An arginine projected from a helix beside an exposed β-strand in the modelled binding site of the target, an Asp23/Gls24 family envelope stress response protein from Micrococcales (possibly a single domain of it). All structures and binding effects described here were computed rather than measured.

Target sequence: MSETSPAQTTPPLGSAPDAGSAPRDDQVDRVRRDVASALLAEPGVLRLEPTLATMVRAWSTAPAPDELVRVTTTGGTVDVAVHLAVQGEEARLVAHRARAAVRRLVVEHGHVPGSVEVSVLTVEPAQVPEAVG

Starting minibinder, 81 residues: SNLDGFSEEEVNAIIERLYVEYQRENPDADPQRSLYIALYGASRDGDIFTVTAEDDDGVKKTYRFRYVDGELVFISMEELN

Predicted structure:
């Protein structure tokens, strides 16, 4: 029988120093933002897909790009997952470049990369301007 | 999208299962390296999901899974070469 409802006590701030190798929440937020920005700048990436968003999709406002990047930590490693739409290039080529960019960013932020899952959910052909209207 | 008619939970289940299948097919692959799957299409007939995807090595495959209690159970795979 578990009972935790009425007498919640938060430990004092600073009572247990971080001895772990796991990133803090603000460090994870920075990785998430930088990954989103870097991926949207990659050639062939049309958009980040919303399937990984953590927010309720009933809102009238589209999720911010960093909300479409999943970053989790396990024992000091940083795992990243993203779902992409690709246009105008081979999905495998775009995904391999994206994978490399994400791993590089995680290392640049001082973390140990774990898995980096890049999944392409949408492949769109290149847009070719119509020469005859 | 190629995944119209699937919920977010179902899409994520598909993607996660495809990574599992890739590792089973490639037992020597380094699980710490980045993984890639391109999902080209999915359809459903009752509890059977048919999924066409390209793996990290550029191999296109059609998988059939049974969706049982929130999980996908492997039925078959066919390469599309």
């Amino acid at each position: 029988m578990s009972e935790t409802s009425p007498a919640q006590t938060t430990p004092p701030l600073g009572s247990a120093p971080d001895a772990g190798s796991a990133p803090r929440d603000d460090q994870v937020d920075r990785v998430r933002r930088d990954v989103a920005s870097a991926l949207l700048a990659e050639p062939g990436v049309l958009r980040l897909e919303p399937t990984l968003a953590t927010m309720v999709r009933a809102w009238s406002t589209a999720p911010a790009p960093d909300e479409l990047v999943r970053v989790t930590t396990t024992g000091g490693t940083v795992d990243v997952a993203v779902h992409l739409a690709v246009q105008g290039e081979e999905a495998r080529l775009v995904a391999h470049r994206a994978r490399a960019a994400v791993r590089r960013l995680v290392v640049e932020h001082g973390h140990v990369p774990g898995s980096v899952e890049v999944s392409v959910l949408t492949v769109e052909p290149a847009q070719v301007p119509e020469a005859v209207g | 999208s190629n995944l119209d008619g699937f919920s977010e939970e179902e899409v994520n289940a598909i993607i996660e299962r495809l990574y599992v299948e890739y590792q089973r097919e490639n037992p020597d692959a380094d699980p710490q390296r980045s993984l890639y799957i391109a999902l080209y299409g999915a359809s459903r007939d009752g509890d059977i999901f048919t999924v066409t995807a390209e793996d990290d090595d550029g191999v296109k495959k059609t998988y059939r899974f049974r969706y049982v209690d929130g999980e996908l159970v492997f039925i078959s795979m066919e390469e599309l070469n």

The binder's first strand paired with target V118 and V120, while its first helix lay across target T51, H83 and L121. Binder Y36 and D56 met the helix carrying that arginine, R92. Each mutant was built on the running best and compared with it.

Y19→K + L35→F was predicted to strengthen binding. On the binder's first helix, Y19 had hydrogen-bonded to target S119 and the V118 backbone. Lysine gave up these bonds but kept the packing on E117 and formed a salt bridge with it. In the first strand, F35 extended the backbone pairing to target V116, although binder D56 lost its hydrogen bond to H96. Either substitution could have supplied the gain, and both were carried forward in the new running best.

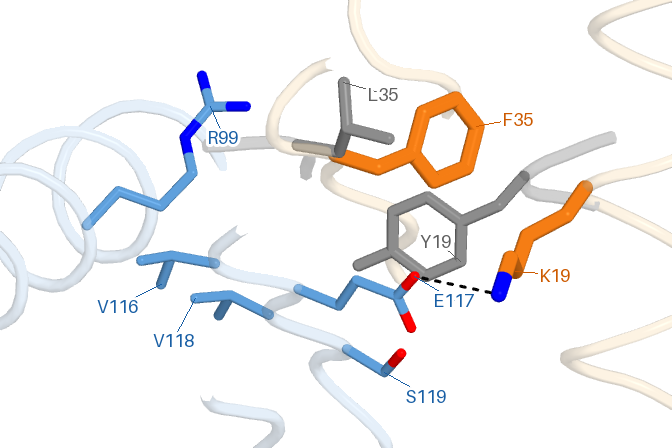
Y19→K + L35→F near target R99, V116, E117, V118 and S119, with old side chains gray, new ones orange and target residues blue. Only one of the repeated predictions is pictured each time, with dashes for its possible hydrogen bonds; the description keeps to bonds found in a majority of the models.

A38→N + E54→F was far inferior by the score, and no reliable complex emerged. Binder A38, in the first strand, had rested on target V120, and E54, in the second, on R92. A larger, polar group beside valine or the loss of an acid beside arginine could have been responsible.

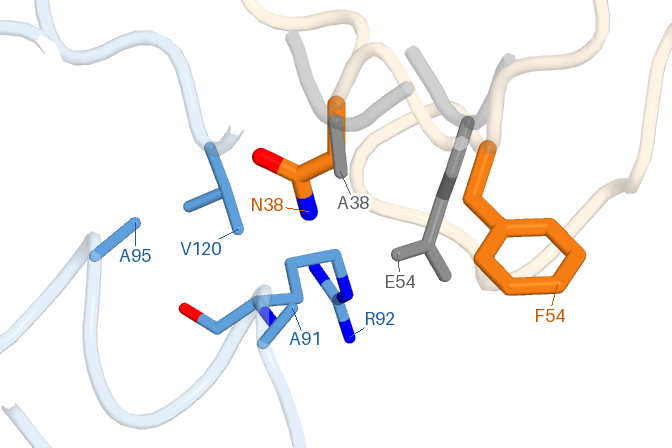
A38→N + E54→F laid onto the earlier design's pose, near target A91, R92, A95 and V120.

With I15→Y + F35→V, computed binding fell sharply, and the binder could not be placed with confidence. Its helix residue I15 had fitted against target H83, S119 and L121, where tyrosine may have been too large. The effect of valine in the pairing strand could not be separated from this.

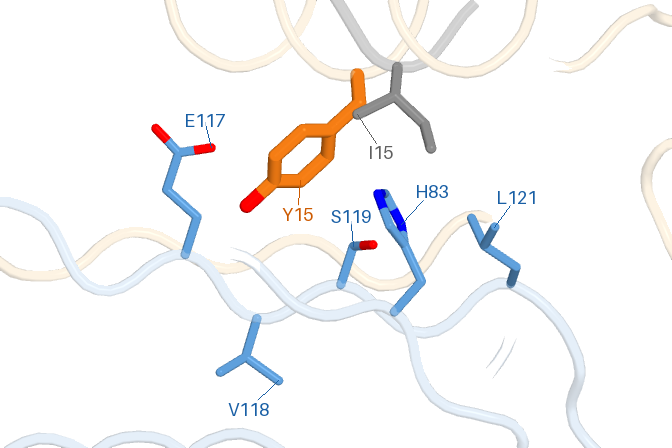
I15→Y near target H83, E117, V118, S119 and L121.

T52→I was predicted to be neutral. Neither side chain at this position in the binder's second strand made lasting contact with the target, and threonine stayed.

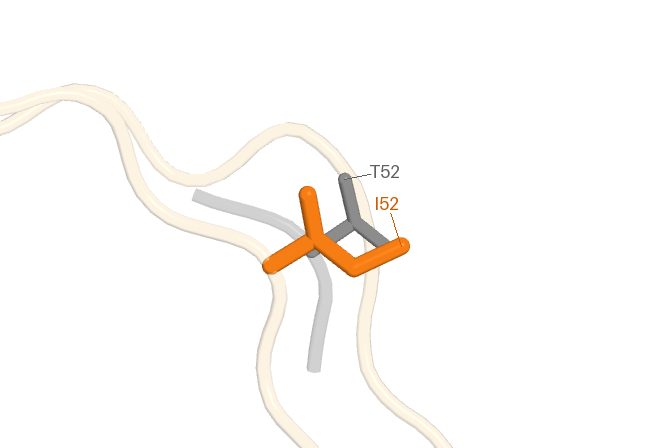
T52→I, with no target residue close enough to be drawn.

E54→W was predicted to weaken binding greatly. Tryptophan lost the glutamate's contact with target R92. Binder Y36 also lost its hydrogen bond to the R92 backbone, and Y40 its packing on V123, suggesting that the change unsettled neighbouring parts of the interface.

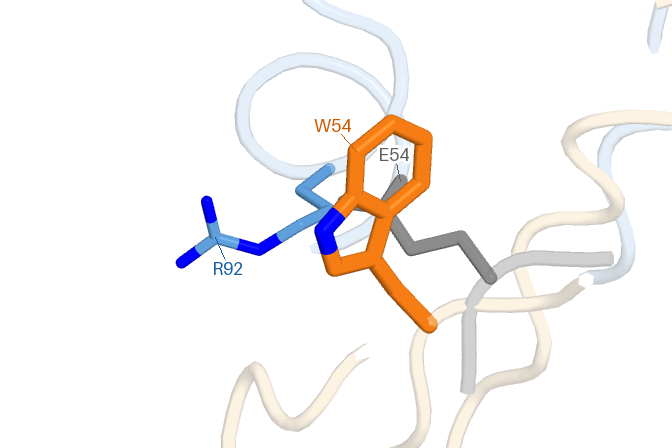
E54→W near target R92.

Computed binding went down with D56→V. The aspartate in this binder loop had formed a salt bridge with target R99. Valine made a backbone hydrogen bond to R92, which apparently did not make up for the missing charge pair.

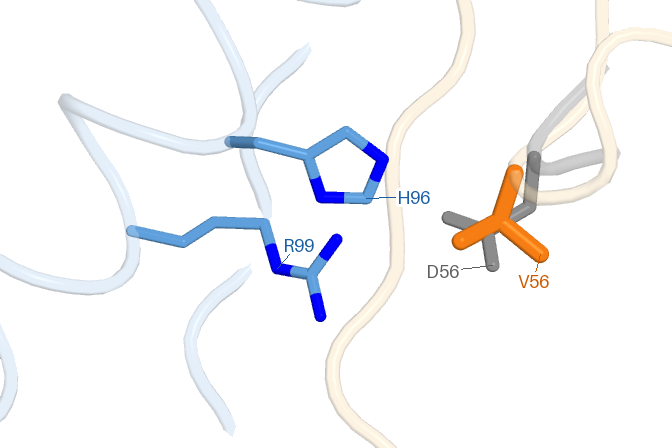
D56→V near target H96 and R99.

E8→M + F35→Y was predicted to be strongly deleterious. Binder E8, in the first helix, had packed on target T51, and methionine reached P50, L52 and M55 as well. However, binder V11 and N12 lost their hold on T51, with N12 now touching L52, and Y35 no longer paired with target V116. The wider hydrophobic contact may have come at the price of shifting the helix.

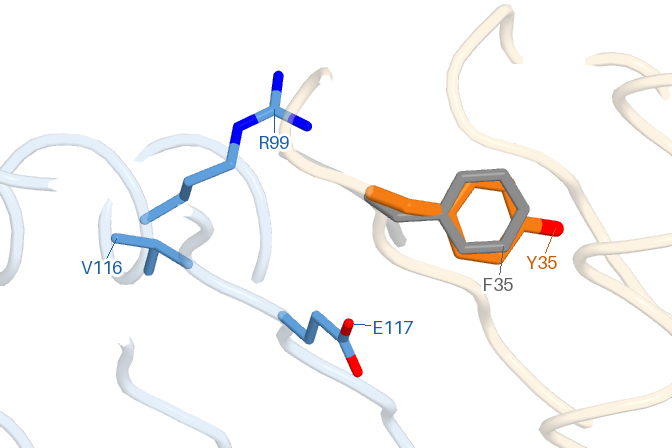
F35→Y near target R99, V116 and E117.

F35→Y + G58→F was inferior by the score. Here binder Y35 kept its pairing with target V116 and V118 and also packed on E117. In the third strand, F58 leaned on target R92, which glycine had only grazed. These added contacts did not explain the decline.

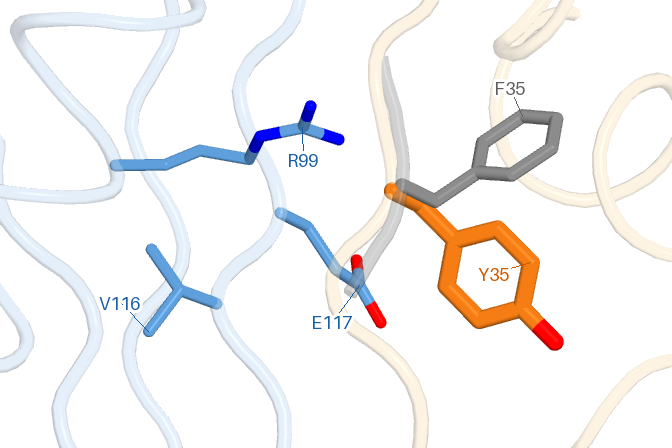
F35→Y near target R99, V116 and E117.

For V11→A + Y40→V, computed binding dropped steeply. Binder V11 had packed on target T51 and L121, and Y40 on V123, but neither smaller replacement kept a steady contact. Binder E8 and N12 also let go of T51. The lost packing probably outweighed the return of the D56 bond to target H96 and the separation of binder E16 from the like-charged target E117.

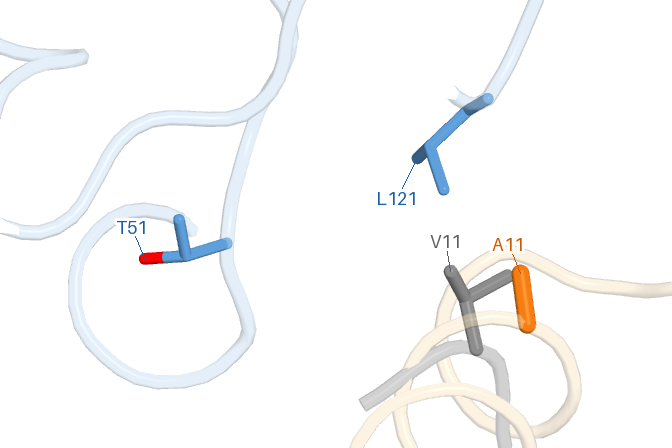
V11→A near target T51 and L121.

E8→D was predicted to be beneficial. The shorter acid still packed on target T51. Elsewhere, binder D56 regained its hydrogen bond to H96, while I15 lost contact with L121. A small adjustment in the pose was possible, but the contacts gave no clear cause. This mutant became the running best, with D8 joining K19 and F35.

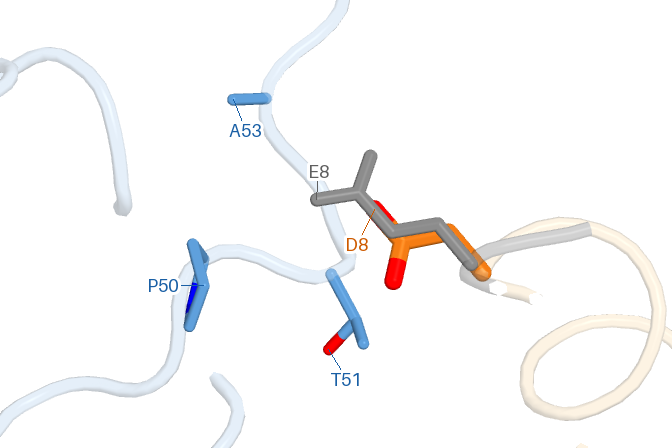
E8→D near target P50, T51 and A53.

Y36→I + D55→E was predicted to weaken binding. From the binder's first strand, Y36 had covered target A91, R92 and A95 and hydrogen-bonded to the R92 backbone. Isoleucine, lacking the ring and hydroxyl, sat against A95, H96 and R99 instead. Binder S34 gained a hydrogen bond to R99 as D56 lost its salt bridge there. Position 55 only brushed R92 in either form, making the tyrosine's removal the likelier cause.

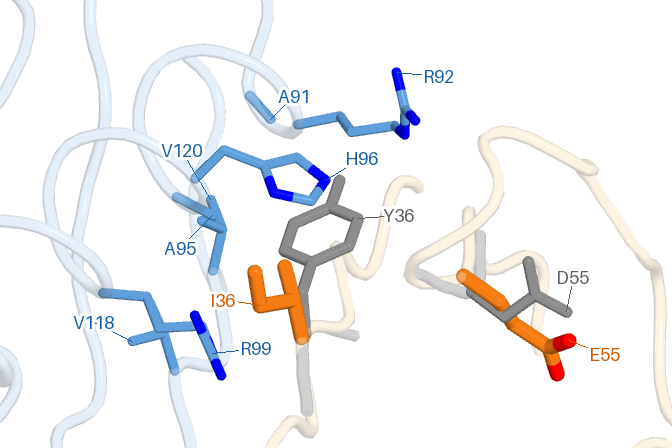
Y36→I + D55→E near target A91, R92, A95, H96 and R99.

N2→T + Y36→M lowered computed binding. Near the binder's N-terminus, threonine exchanged packing on target L121 for a hydrogen bond to its backbone. M36 lay on target R92, A95 and H96 but missed A91 and could not replace the tyrosine's hydrogen bond. Binder D56 also lost its bond to H96, and added packing by I15 and I37 apparently did not compensate.

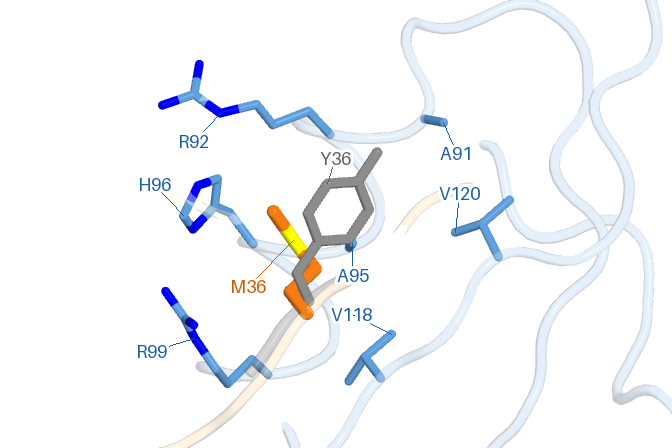
Y36→M near target A91, R92, A95, H96 and R99.

Y36→D + D57→W was far inferior by the score and yielded no dependable pose. Aspartate would have put a short, charged group where the binder's ring had covered target A91 and A95. Tryptophan also added bulk at a loop position that had scarcely reached target R92, so either change could have contributed.

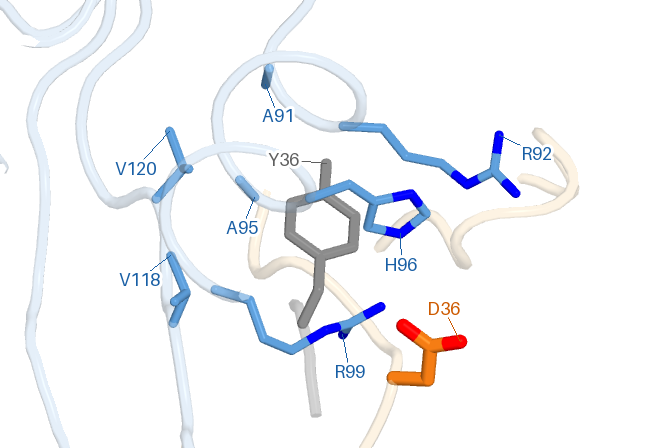
Y36→D laid onto the earlier design's pose, near target A91, R92, A95, H96 and R99.

N12→D was predicted to be highly deleterious. The asparagine on the binder's first helix had hydrogen-bonded to the target T51 backbone, whereas aspartate made only glancing contact with R70 and H83. Binder N2 and D56 also lost contacts with L121 and H96, respectively. The two side chains are similar in size, so the likely explanation was the loss of the amide's hydrogen-bond donor or the arrival of a charge.

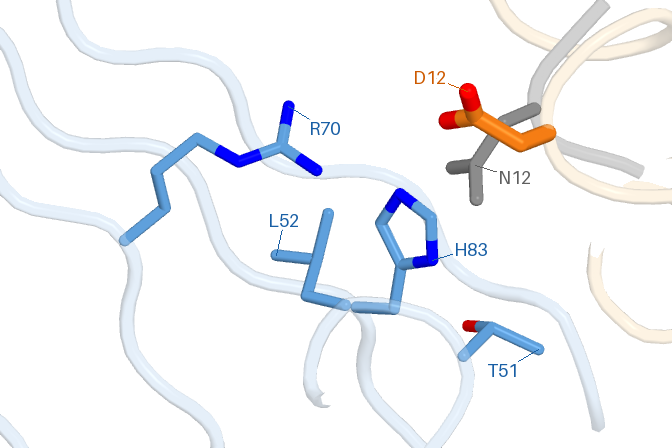
N12→D near target T51, L52, R70 and H83.

Computed binding declined with G58→A. Like phenylalanine before it, alanine packed on target R92, and binder I37 gained contact with S119. The contacts did not account for the result. Any side chain here may have crowded the arginine or strained a backbone shape suited to glycine.

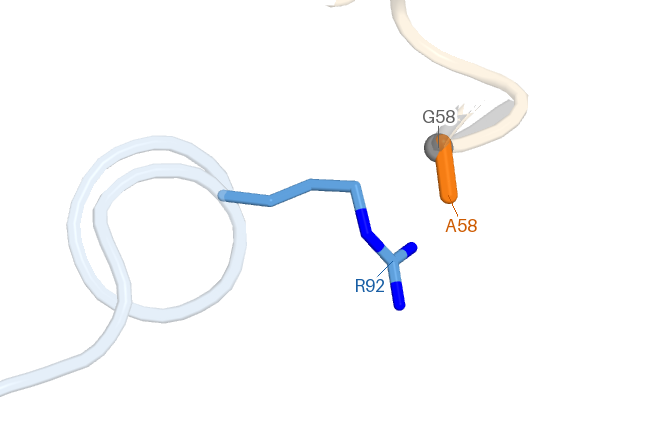
G58→A near target R92.

N2→S left computed binding about the same and was not kept. Serine traded packing on target L121 for a hydrogen bond to its backbone, as threonine had. This suggested, without proving, that Y36→M had been the costly half of that earlier pair.

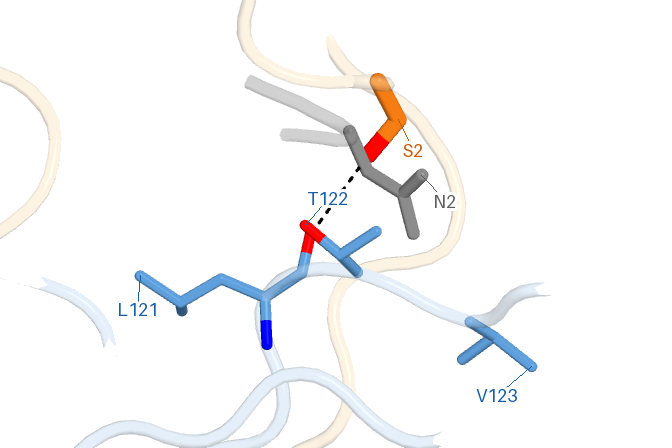
N2→S near target L121, T122 and V123.

E54→D was inferior by the score. Binder E54 touched target R92 only lightly in the running best, and aspartate had no steady target contact. Binder K19 lost its packing on E117, and D56 its bond to H96. Since the charge was unchanged, glutamate's reach may have mattered, consistent with the poor results for aromatic replacements that also lacked a long acidic side chain.

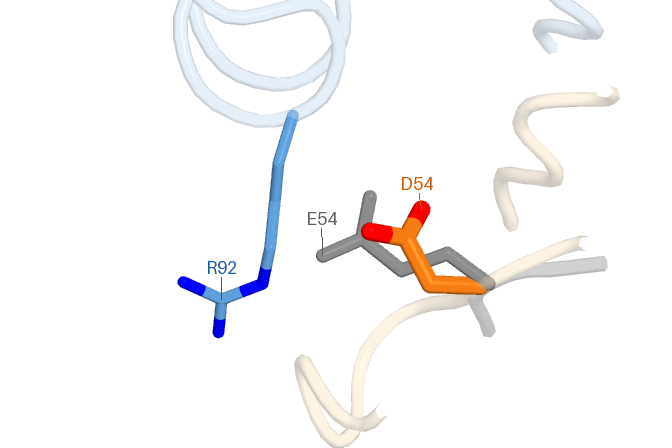
E54→D near target R92.

The best design overall carried E8→D + Y19→K + L35→F. It was far superior to the start by the score, and its interface was predicted with confidence.

Final sequence: SNLDGFSDEEVNAIIERLKVEYQRENPDADPQRSFYIALYGASRDGDIFTVTAEDDDGVKKTYRFRYVDGELVFISMEELN

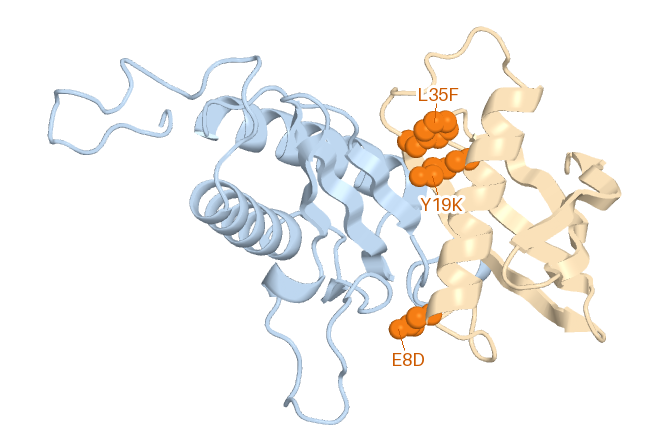
The whole final complex, with the target pale blue, the binder pale orange and the side chains that differ from the start as orange spheres.

The predictions favored a binder that paired its backbone with the target's exposed strand, using positions 35, 37 and 39 against V116, V118 and V120. They favored phenylalanine at 35 and a lysine at 19 facing target E117, although these were gained only together. Along the binder's first helix, the preference was for a short acid at 8 and a neutral amide at 12, both at target T51. Medium-sized aliphatic residues at 11 and 15, small A38 and aromatic Y40 completed the packing, with the evidence for each coming from paired substitutions.

Against the target's R92 helix, the predictions favored a tyrosine at binder position 36, offering both a ring and a hydroxyl. They also favored glutamate at 54, an aspartate at 56 to pair with target R99, and glycine at 58. Binder positions 2 and 52 tolerated the substitutions tested alone. The changes to avoid were added bulk near target R92, removal of the acid facing R99, and loss of the hydrogen bond to the T51 backbone. Extra contacts alone were no assurance of stronger predicted binding.